# Tuning a minibinder against nicotinamide-nucleotide amidase

The target is nicotinamide-nucleotide amidase, with this sequence: MTDDVLLELSATLGARLKEKGATLTCAESCTGGLIAKVITDISGSSAYFERGYVTYSNQAKHEMLGVTLESLRLYGAVSEAVVNEMAQGALRAASADFAVSVSGIAGPDGGSAAKPAGTVWFGFAAKDGRTYSIRQYFPGGRLQVRQLAAEFALCVLIEKFL

The starting minibinder is: GLSPEQQRALMRRIETIIRAVMRKAMVQIQELFHDNPNVARGEGSSEETERVRRELKEIVERHAKELREKIEAAIRAAYAAQ

Predicted structure:
């Protein structure tokens, strides 16, 4: 079952996109499709959401969204550079008005001292040229990190871009 | 009036609205201080600090308005379903 808060945020997001006549796409790694899922839980969401990209490997990020192999090598998948490229790549590939990207370490494995489990980077890009990126740390287990990451992505879209 | 089950459903709906609006407000407040690190550290100029104060007030007021509107709409919807 979709969390009631996440569903309410999705409904708010959809209403704002409809008011603007705008479309959204997403590029997901650690969230595994949760953002696309909660967006499409809203009846009528096909009016503003045509596609999302689940890029669960570095090769997928490169092939689907044009994330450079250099950025992946230099900074890793969980980095400002990579999420910016993911968001901009998704924006272009979907011909959308807005894009959000999420790449992080949901855990329990995969973290390091520099990037512990719960570390998540977000990228945002708009057709009008605005871009934004930010890192967050979320507590809890794998599923909670993914849930909180999806909530954060929707909140930033609503409050900063819509 | 509303049945006890309808009252419980309305209260759950209101709780969800509150949680979602507060989540958005907290994210926006976090972003405000992230974008103004000198103010966050207590090292901002008087002008920066006053601007951040005004923006914070606007964030709080906007979300309070949204909360009232959504709660009122939820109440109207609950009684319209009778």
């Amino acid at each position: 079952m979709t969390d009631d808060v996440l569903l309410e945020l999705s409904a708010t997001l959809g209403a704002r996109l409809k008011e603007k006549g705008a479309t959204l796409t997403c590029a997901e790694s650690c969230t595994g499709g949760l953002i696309a899922k909660v967006i499409t839980d809203i009846s009528g969401s096909s009016a503003y959401f045509e596609r999302g990209y689940v890029t669960y490997s570095n090769q997928a990020k490169h092939e689907m969204l044009g994330v450079t192999l250099e950025s992946l090598r230099l900074y890793g998948a969980v980095s400002e550079a990579v999420v910016n490229e993911m968001a901009q790549g998704a924006l272009r590939a979907a011909s959308a008005d807005f894009a959000v990207s999420v790449s992080g370490i949901a855990g329990p494995d995969g973290g390091s001292a520099a990037k512990p489990a719960g570390t998540v980077w977000f990228g945002f890009a708009a057709k009008d040229g605005r871009t934004y990126s930010i890192r967050q740390y979320f507590p809890g287990g794998r599923l909670q990190v993914r849930q909180l990451a999806a909530e954060f992505a929707l909140c930033v879209l609503i409050e900063k871009f819509l | 009036g509303l049945s006890p089950e309808q009252q419980r459903a309305l209260m759950r709906r209101i709780e969800t609205i509150i949680r979602a609006v507060m989540r958005k407000a907290m994210v926006q407040i976090q972003e405000l201080f992230h974008d103004n690190p000198n103010v966050a550290r207590g090292e901002g100029s008087s002008e920066e600090t006053e601007r951040v104060r005004r923006e914070l007030k606007e964030i709080v007021e906007r979300h309070a308005k949204e909360l009232r509107e959504k709660i009122e709409a939820a109440i109207r919807a609950a009684y319209a379903a009778q």

Every structure and every effect on binding described here is a computational prediction, not a measurement.

## The middle of the binder's first helix

The first candidate changes binder lysine 24 to arginine, and the predicted effect on binding is an improvement. Like lysine, arginine lies against the target's Leu9, Cys155 and Ile158 and forms a salt bridge with its Glu159. It also approaches the target's positively charged Arg16, but binder Glu66 gains a salt bridge to that residue, which may offset the repulsion. This design becomes the baseline.

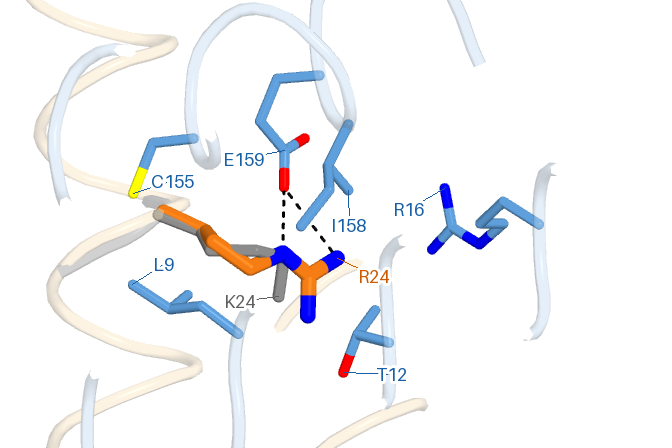
Lysine 24 (gray) to arginine (orange), with target residues including Leu9, Arg16 and Glu159 in blue. Throughout, dashed lines are the polar contacts of just the one model drawn; the text goes by what most predictions agree on, which may be fewer bonds.

If the binder takes on threonine 16 to leucine and alanine 20 to serine, its engagement is predicted to be greatly impaired. Leu16 still touches target Asp4, but Ser20 loses alanine's contact with target Leu9 while keeping Glu8. A hydroxyl may suit that nonpolar neighbor poorly, although either mutation could be responsible. Both are dropped.

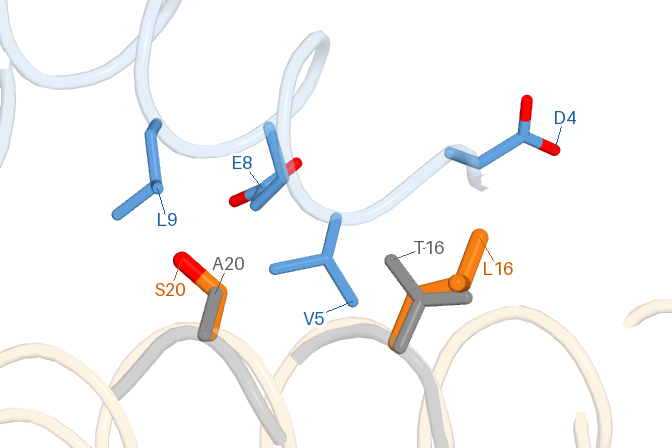
Threonine 16 to leucine and alanine 20 to serine, beside target Asp4, Val5, Glu8 and Leu9.

In modelled binding, the glutamine 28 to phenylalanine variant is essentially unchanged. Both side chains rest against target Glu159, so the aromatic ring finds no new partner. The baseline keeps Gln28.

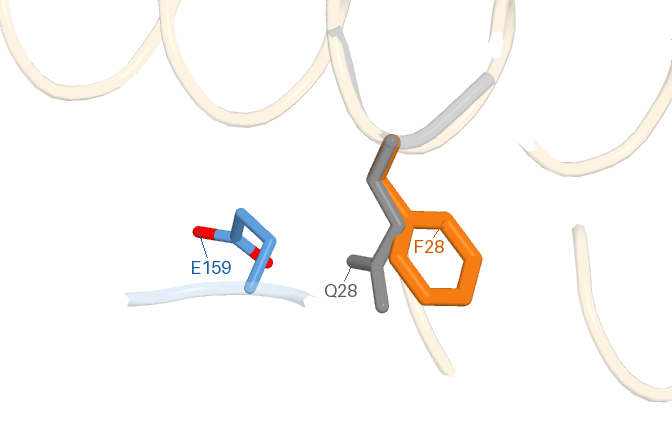
Glutamine 28 to phenylalanine, beside target Glu159.

The glutamine 30 to alanine variant is expected to bind about as well as the baseline. Glutamine forms a hydrogen bond with Gln136 on a target strand, whereas alanine makes no lasting contact. That bond seems to contribute little, perhaps because water can replace it. Gln30 stays.

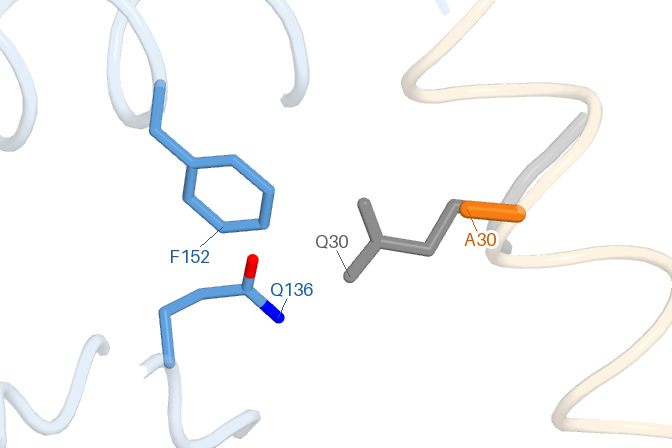
Glutamine 30 to alanine, near target Gln136 and Phe152.

## Facing the target's N-terminal helix

The computed effect of threonine 16 to isoleucine with arginine 23 to methionine is neutral. Ile16 reaches target Glu8 as well as Asp4. Met23 gives up arginine's salt bridge to target Glu151, but touches that residue, keeps Cys155 and adds Val5. Extra packing may balance the lost charge pair, or neither may matter much. The baseline stands.

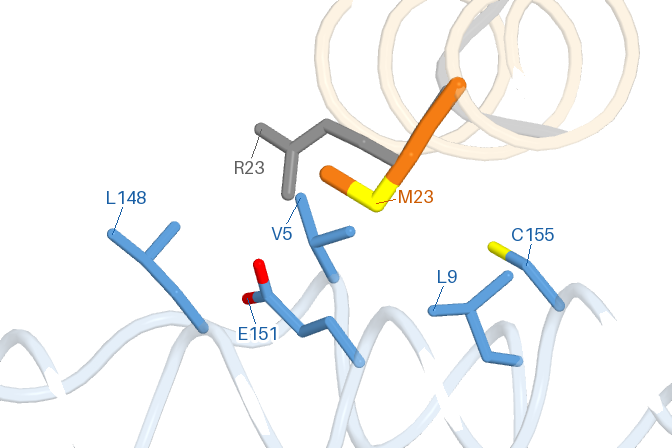
Arginine 23 to methionine, near target Val5, Glu151 and Cys155.

With threonine 16 to glutamate, the binder's engagement will likely be severely impaired. Threonine sits against target Asp4, but the variant cannot be placed reliably on the target, so its contacts are unknown. Repulsion from the target's acidic Asp4 and Glu8 is a plausible cause. Thr16 is retained.

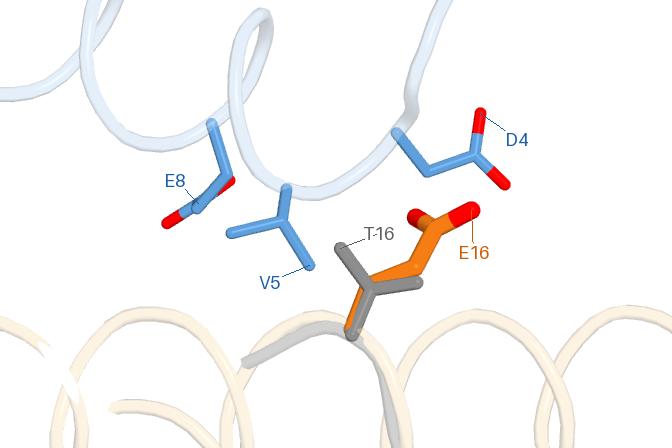
Threonine 16 to glutamate, laid onto the baseline's pose beside target Asp4, Val5 and Glu8.

## Along the target's strand and C-terminal helix

Pairing arginine 23 to serine with glutamate 31 to leucine leaves predicted binding improved. Ser23 loses the salt bridge and only grazes target Glu151 and Cys155. Leu31 gives up glutamate's hydrogen bond to target Tyr132 and nestles among that ring, Val156 and Lys160. Binder His34 and Asp35 now form hydrogen bonds with Tyr132, and binder Thr16 reaches target Glu8.

Leucine plausibly suits a patch made of an aromatic ring, a valine and a lysine's hydrocarbon stem, but neither mutation is tested alone. Both join Arg24 in the new baseline.

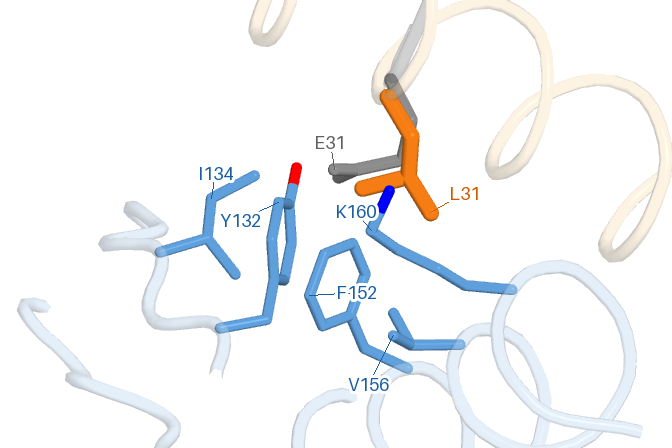
Glutamate 31 to leucine, among target Tyr132, Val156 and Lys160.

The variant combining leucine 31 to tyrosine and aspartate 35 to glutamine is predicted to bind worse. Tyr31 gains a hydrogen bond to target Lys160 but loses Val156. Gln35 keeps neither aspartate's salt bridge to Lys160 nor its contacts with target Tyr132, and binder His34 and Gln28 lose hydrogen bonds too. Poorer packing and a thinner polar network could both contribute. Neither mutation is kept.

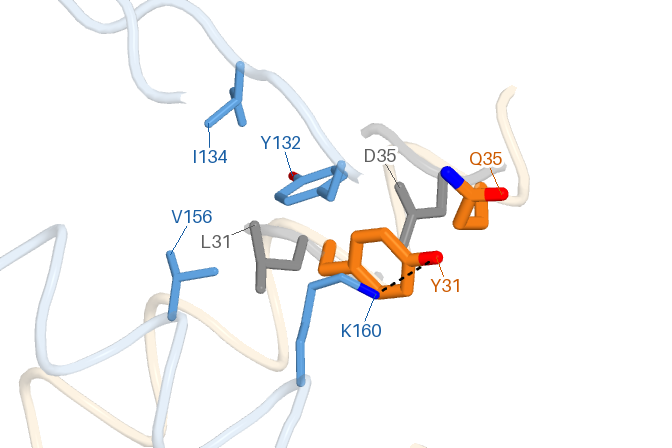
Leucine 31 to tyrosine and aspartate 35 to glutamine, near target Tyr132, Val156 and Lys160.

Judged against the baseline, glutamine 28 to aspartate has a neutral effect on modelled binding. Glutamine's hydrogen bond to the backbone of target Glu159 disappears, and aspartate puts a negative charge against that acidic residue. Both changes look unfavorable, so the contacts do not explain the tolerance. Gln28 remains.

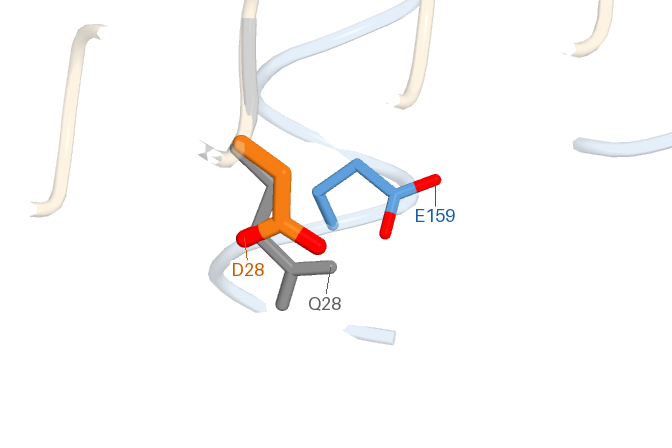
Glutamine 28 to aspartate, beside target Glu159.

If the binder takes on histidine 34 to glutamate, its engagement is expected to be preserved. Glutamate keeps the hydrogen bond to target Tyr132 but not histidine's contact with Ile134. Binder Leu31 also slips away from target Val156, and binder Asp35 loses its hydrogen bond to Tyr132, suggesting that these contacts are not indispensable. The baseline keeps His34.

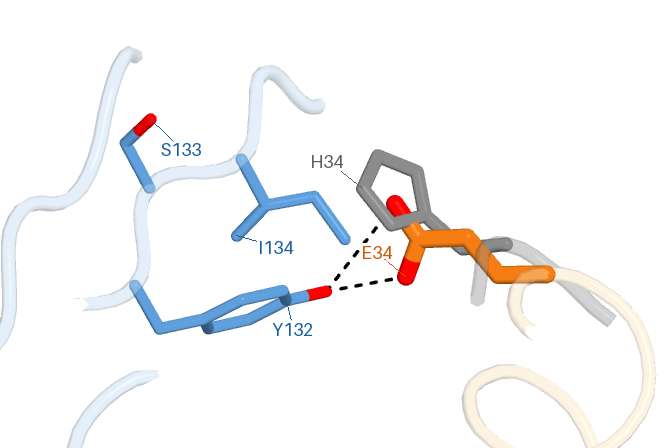
Histidine 34 to glutamate, beside target Tyr132, Ser133 and Ile134.

For isoleucine 18 to methionine with aspartate 35 to glutamate, computed binding is about the same. Binder position 18 has no persistent contact with the target in either form. Glu35 loses the hydrogen bond to target Tyr132 but still leans on the ring and pairs with Lys160, so keeping the charge may be enough. Neither mutation is carried forward.

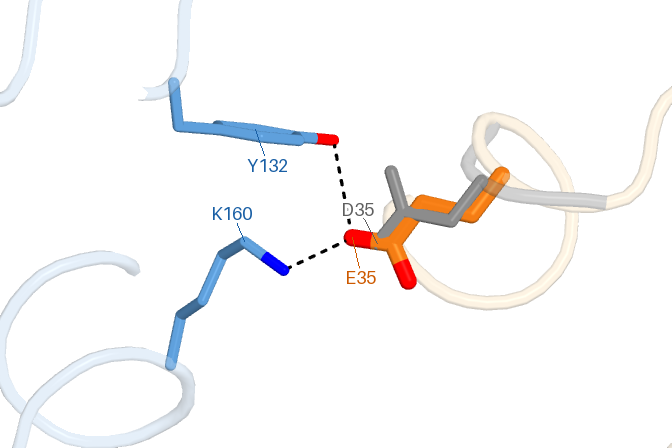
Aspartate 35 to glutamate, beside target Tyr132 and Lys160.

## Where the target's terminal helices meet

The alanine 20 to tryptophan variant is expected to bind worse. Tryptophan retains alanine's contacts with target Glu8 and Leu9 and adds hydrogen bonds to Thr12 and the Glu8 backbone. However, the binder's third helix loses the Glu66 salt bridge to target Arg16 and the packing of His63 against target Glu159. The bulky ring may push neighboring parts of the interface apart, outweighing its local gains. Ala20 stays.

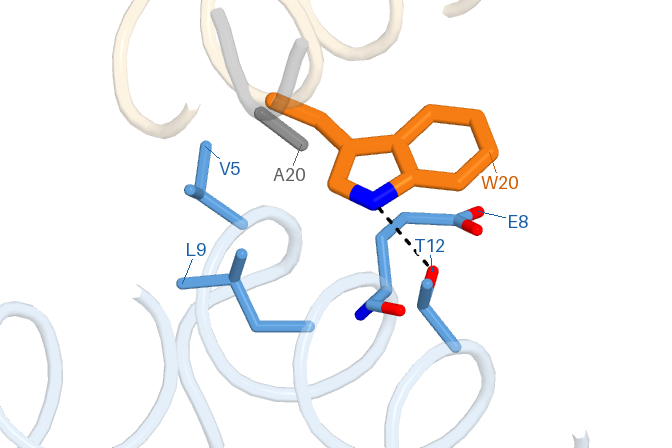
Alanine 20 to tryptophan, near target Val5, Glu8, Leu9 and Thr12.

The predicted effect of alanine 20 to valine with leucine 31 to tryptophan is a large reduction in binding. Val20 adds target Val5 to alanine's partners, Trp31 keeps leucine's, and binder Arg19 gains a salt bridge to target Glu151. Yet binder Arg24 loses target Ile158, and binder His34 and Asp35 lose their hydrogen bonds to target Tyr132. Added bulk at either site may distort the fit. The pair is discarded.

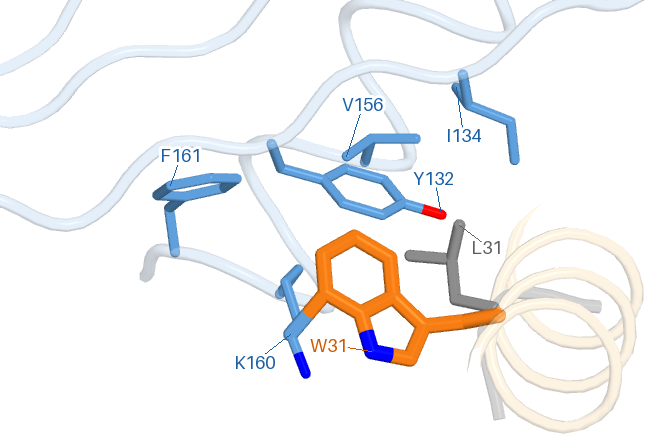
Leucine 31 to tryptophan, among target Tyr132, Val156 and Lys160.

With arginine 24 to glutamate, the binder's engagement is predicted to be impaired. Glutamate still touches target Leu9 and Glu159 but no longer reaches Cys155 or Ile158, and like charges replace the salt bridge to Glu159. Binder Glu66 also loses its pairing with target Arg16 and lies close to Glu159. Shorter reach and repulsion probably both count. The baseline keeps Arg24.

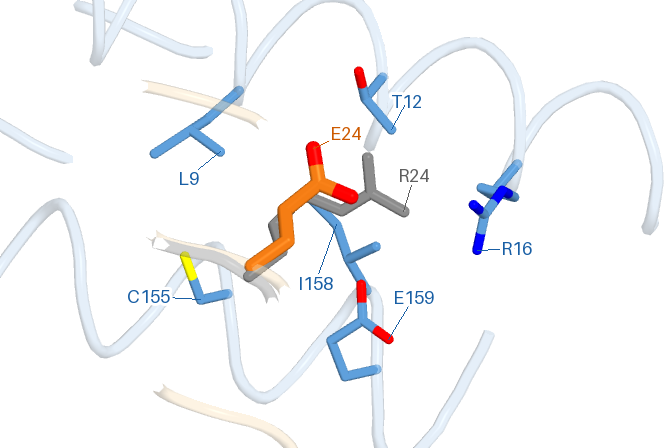
Arginine 24 to glutamate, near target Leu9, Arg16, Cys155, Ile158 and Glu159.

When arginine 24 to glutamate comes with leucine 31 to tryptophan, modelled binding is greatly impaired. Glu24 again faces the like charge of target Glu159, while Trp31 loses target Val156 and binder His34 loses its hydrogen bond to target Tyr132. The decline exceeds that of Glu24 alone, suggesting that tryptophan carries its own cost here. Neither mutation is adopted.

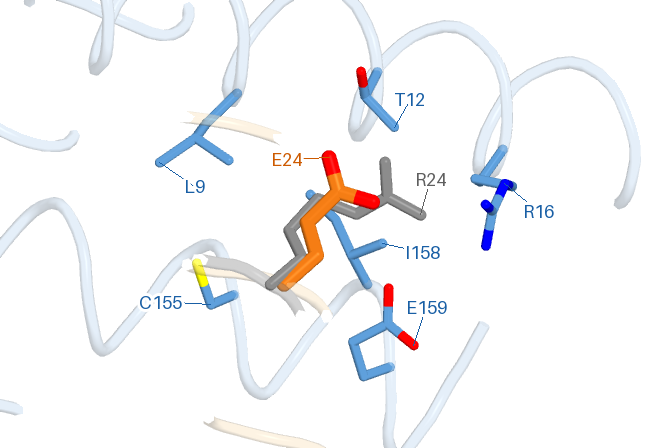
Arginine 24 to glutamate in the double mutant, near target Leu9, Arg16 and Glu159.

The variant with arginine 24 to valine and leucine 31 to methionine is predicted to bind far worse. Met31 keeps leucine's partners, but the short Val24 loses target Leu9 and the salt bridge to Glu159. Binder Gln28 and His63 lose their hydrogen bonds to that glutamate, although binder Arg62 gains a salt bridge to it. These changes point toward valine without ruling out methionine. The baseline stands.

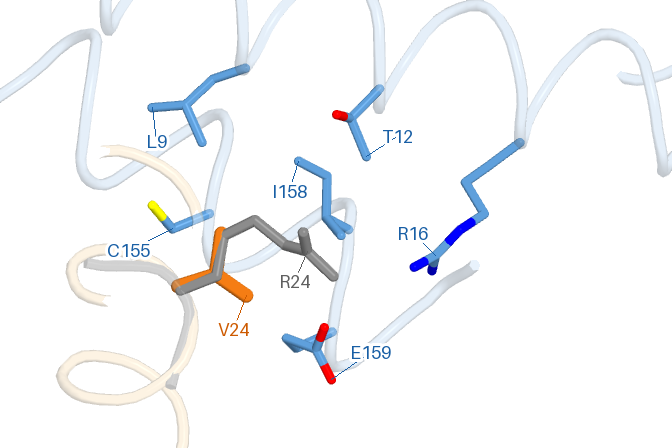
Arginine 24 to valine, near target Leu9, Cys155, Ile158 and Glu159.

The computed effect of arginine 24 to methionine with glutamine 28 to arginine is neutral. Met24 loses the salt bridge and the contact with target Cys155, but still spans Leu9, Ile158 and Glu159. Arg28 touches target Glu159 without glutamine's backbone hydrogen bond. Reach may matter more than a salt bridge at binder position 24, though the charge of Arg28 could be compensating. Neither mutation is kept.

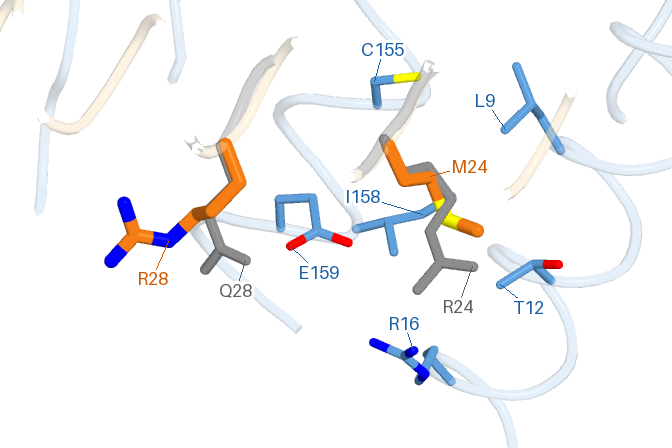
Arginine 24 to methionine and glutamine 28 to arginine, near target Leu9, Ile158 and Glu159.

## The whole interface

The best design overall carries lysine 24 to arginine, arginine 23 to serine and glutamate 31 to leucine, and is predicted to bind far better than the start, with a confidently modelled interface.

Its sequence is: GLSPEQQRALMRRIETIIRAVMSRAMVQIQLLFHDNPNVARGEGSSEETERVRRELKEIVERHAKELREKIEAAIRAAYAAQ

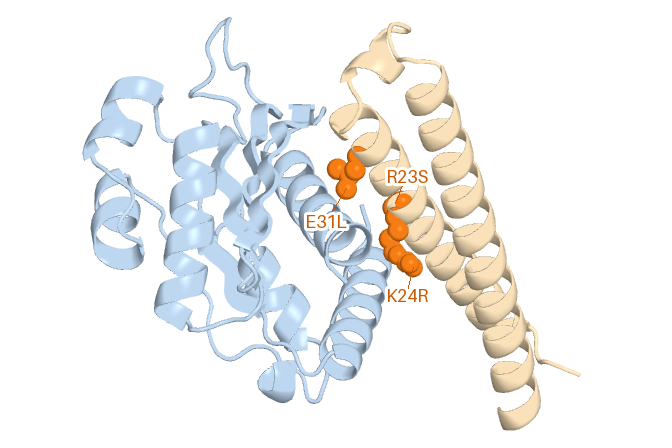
The final complex, with the target pale blue, the binder pale orange and the side chains that differ from the start as orange spheres.

The predictions favor a binder whose first helix lays nonpolar surface across the target's terminal helices. Binder position 20 does best with a small alanine against target Leu9. Position 24 suits a long side chain reaching target Leu9 and Ile158, with arginine preferred to lysine. Leucine at position 31, introduced alongside Ser23, fits between target Tyr132, Val156 and Lys160, and an acidic residue at position 35 pairs with that lysine.

Binder Val27 covers target Phe152, Cys155 and Val156, while binder Arg13, His63, Glu66 and Lys70 supply polar contacts, though none of these is varied. Positions 23, 28, 30 and 34 appear tolerant of the substitutions tried.

The predictions disfavor glutamate at binder positions 16 and 24, near the target's own acids, and tryptophan at 20 or 31. Serine or valine at 20, valine at 24, tyrosine at 31 and glutamine at 35 are also suspect, on the weaker evidence of paired mutations.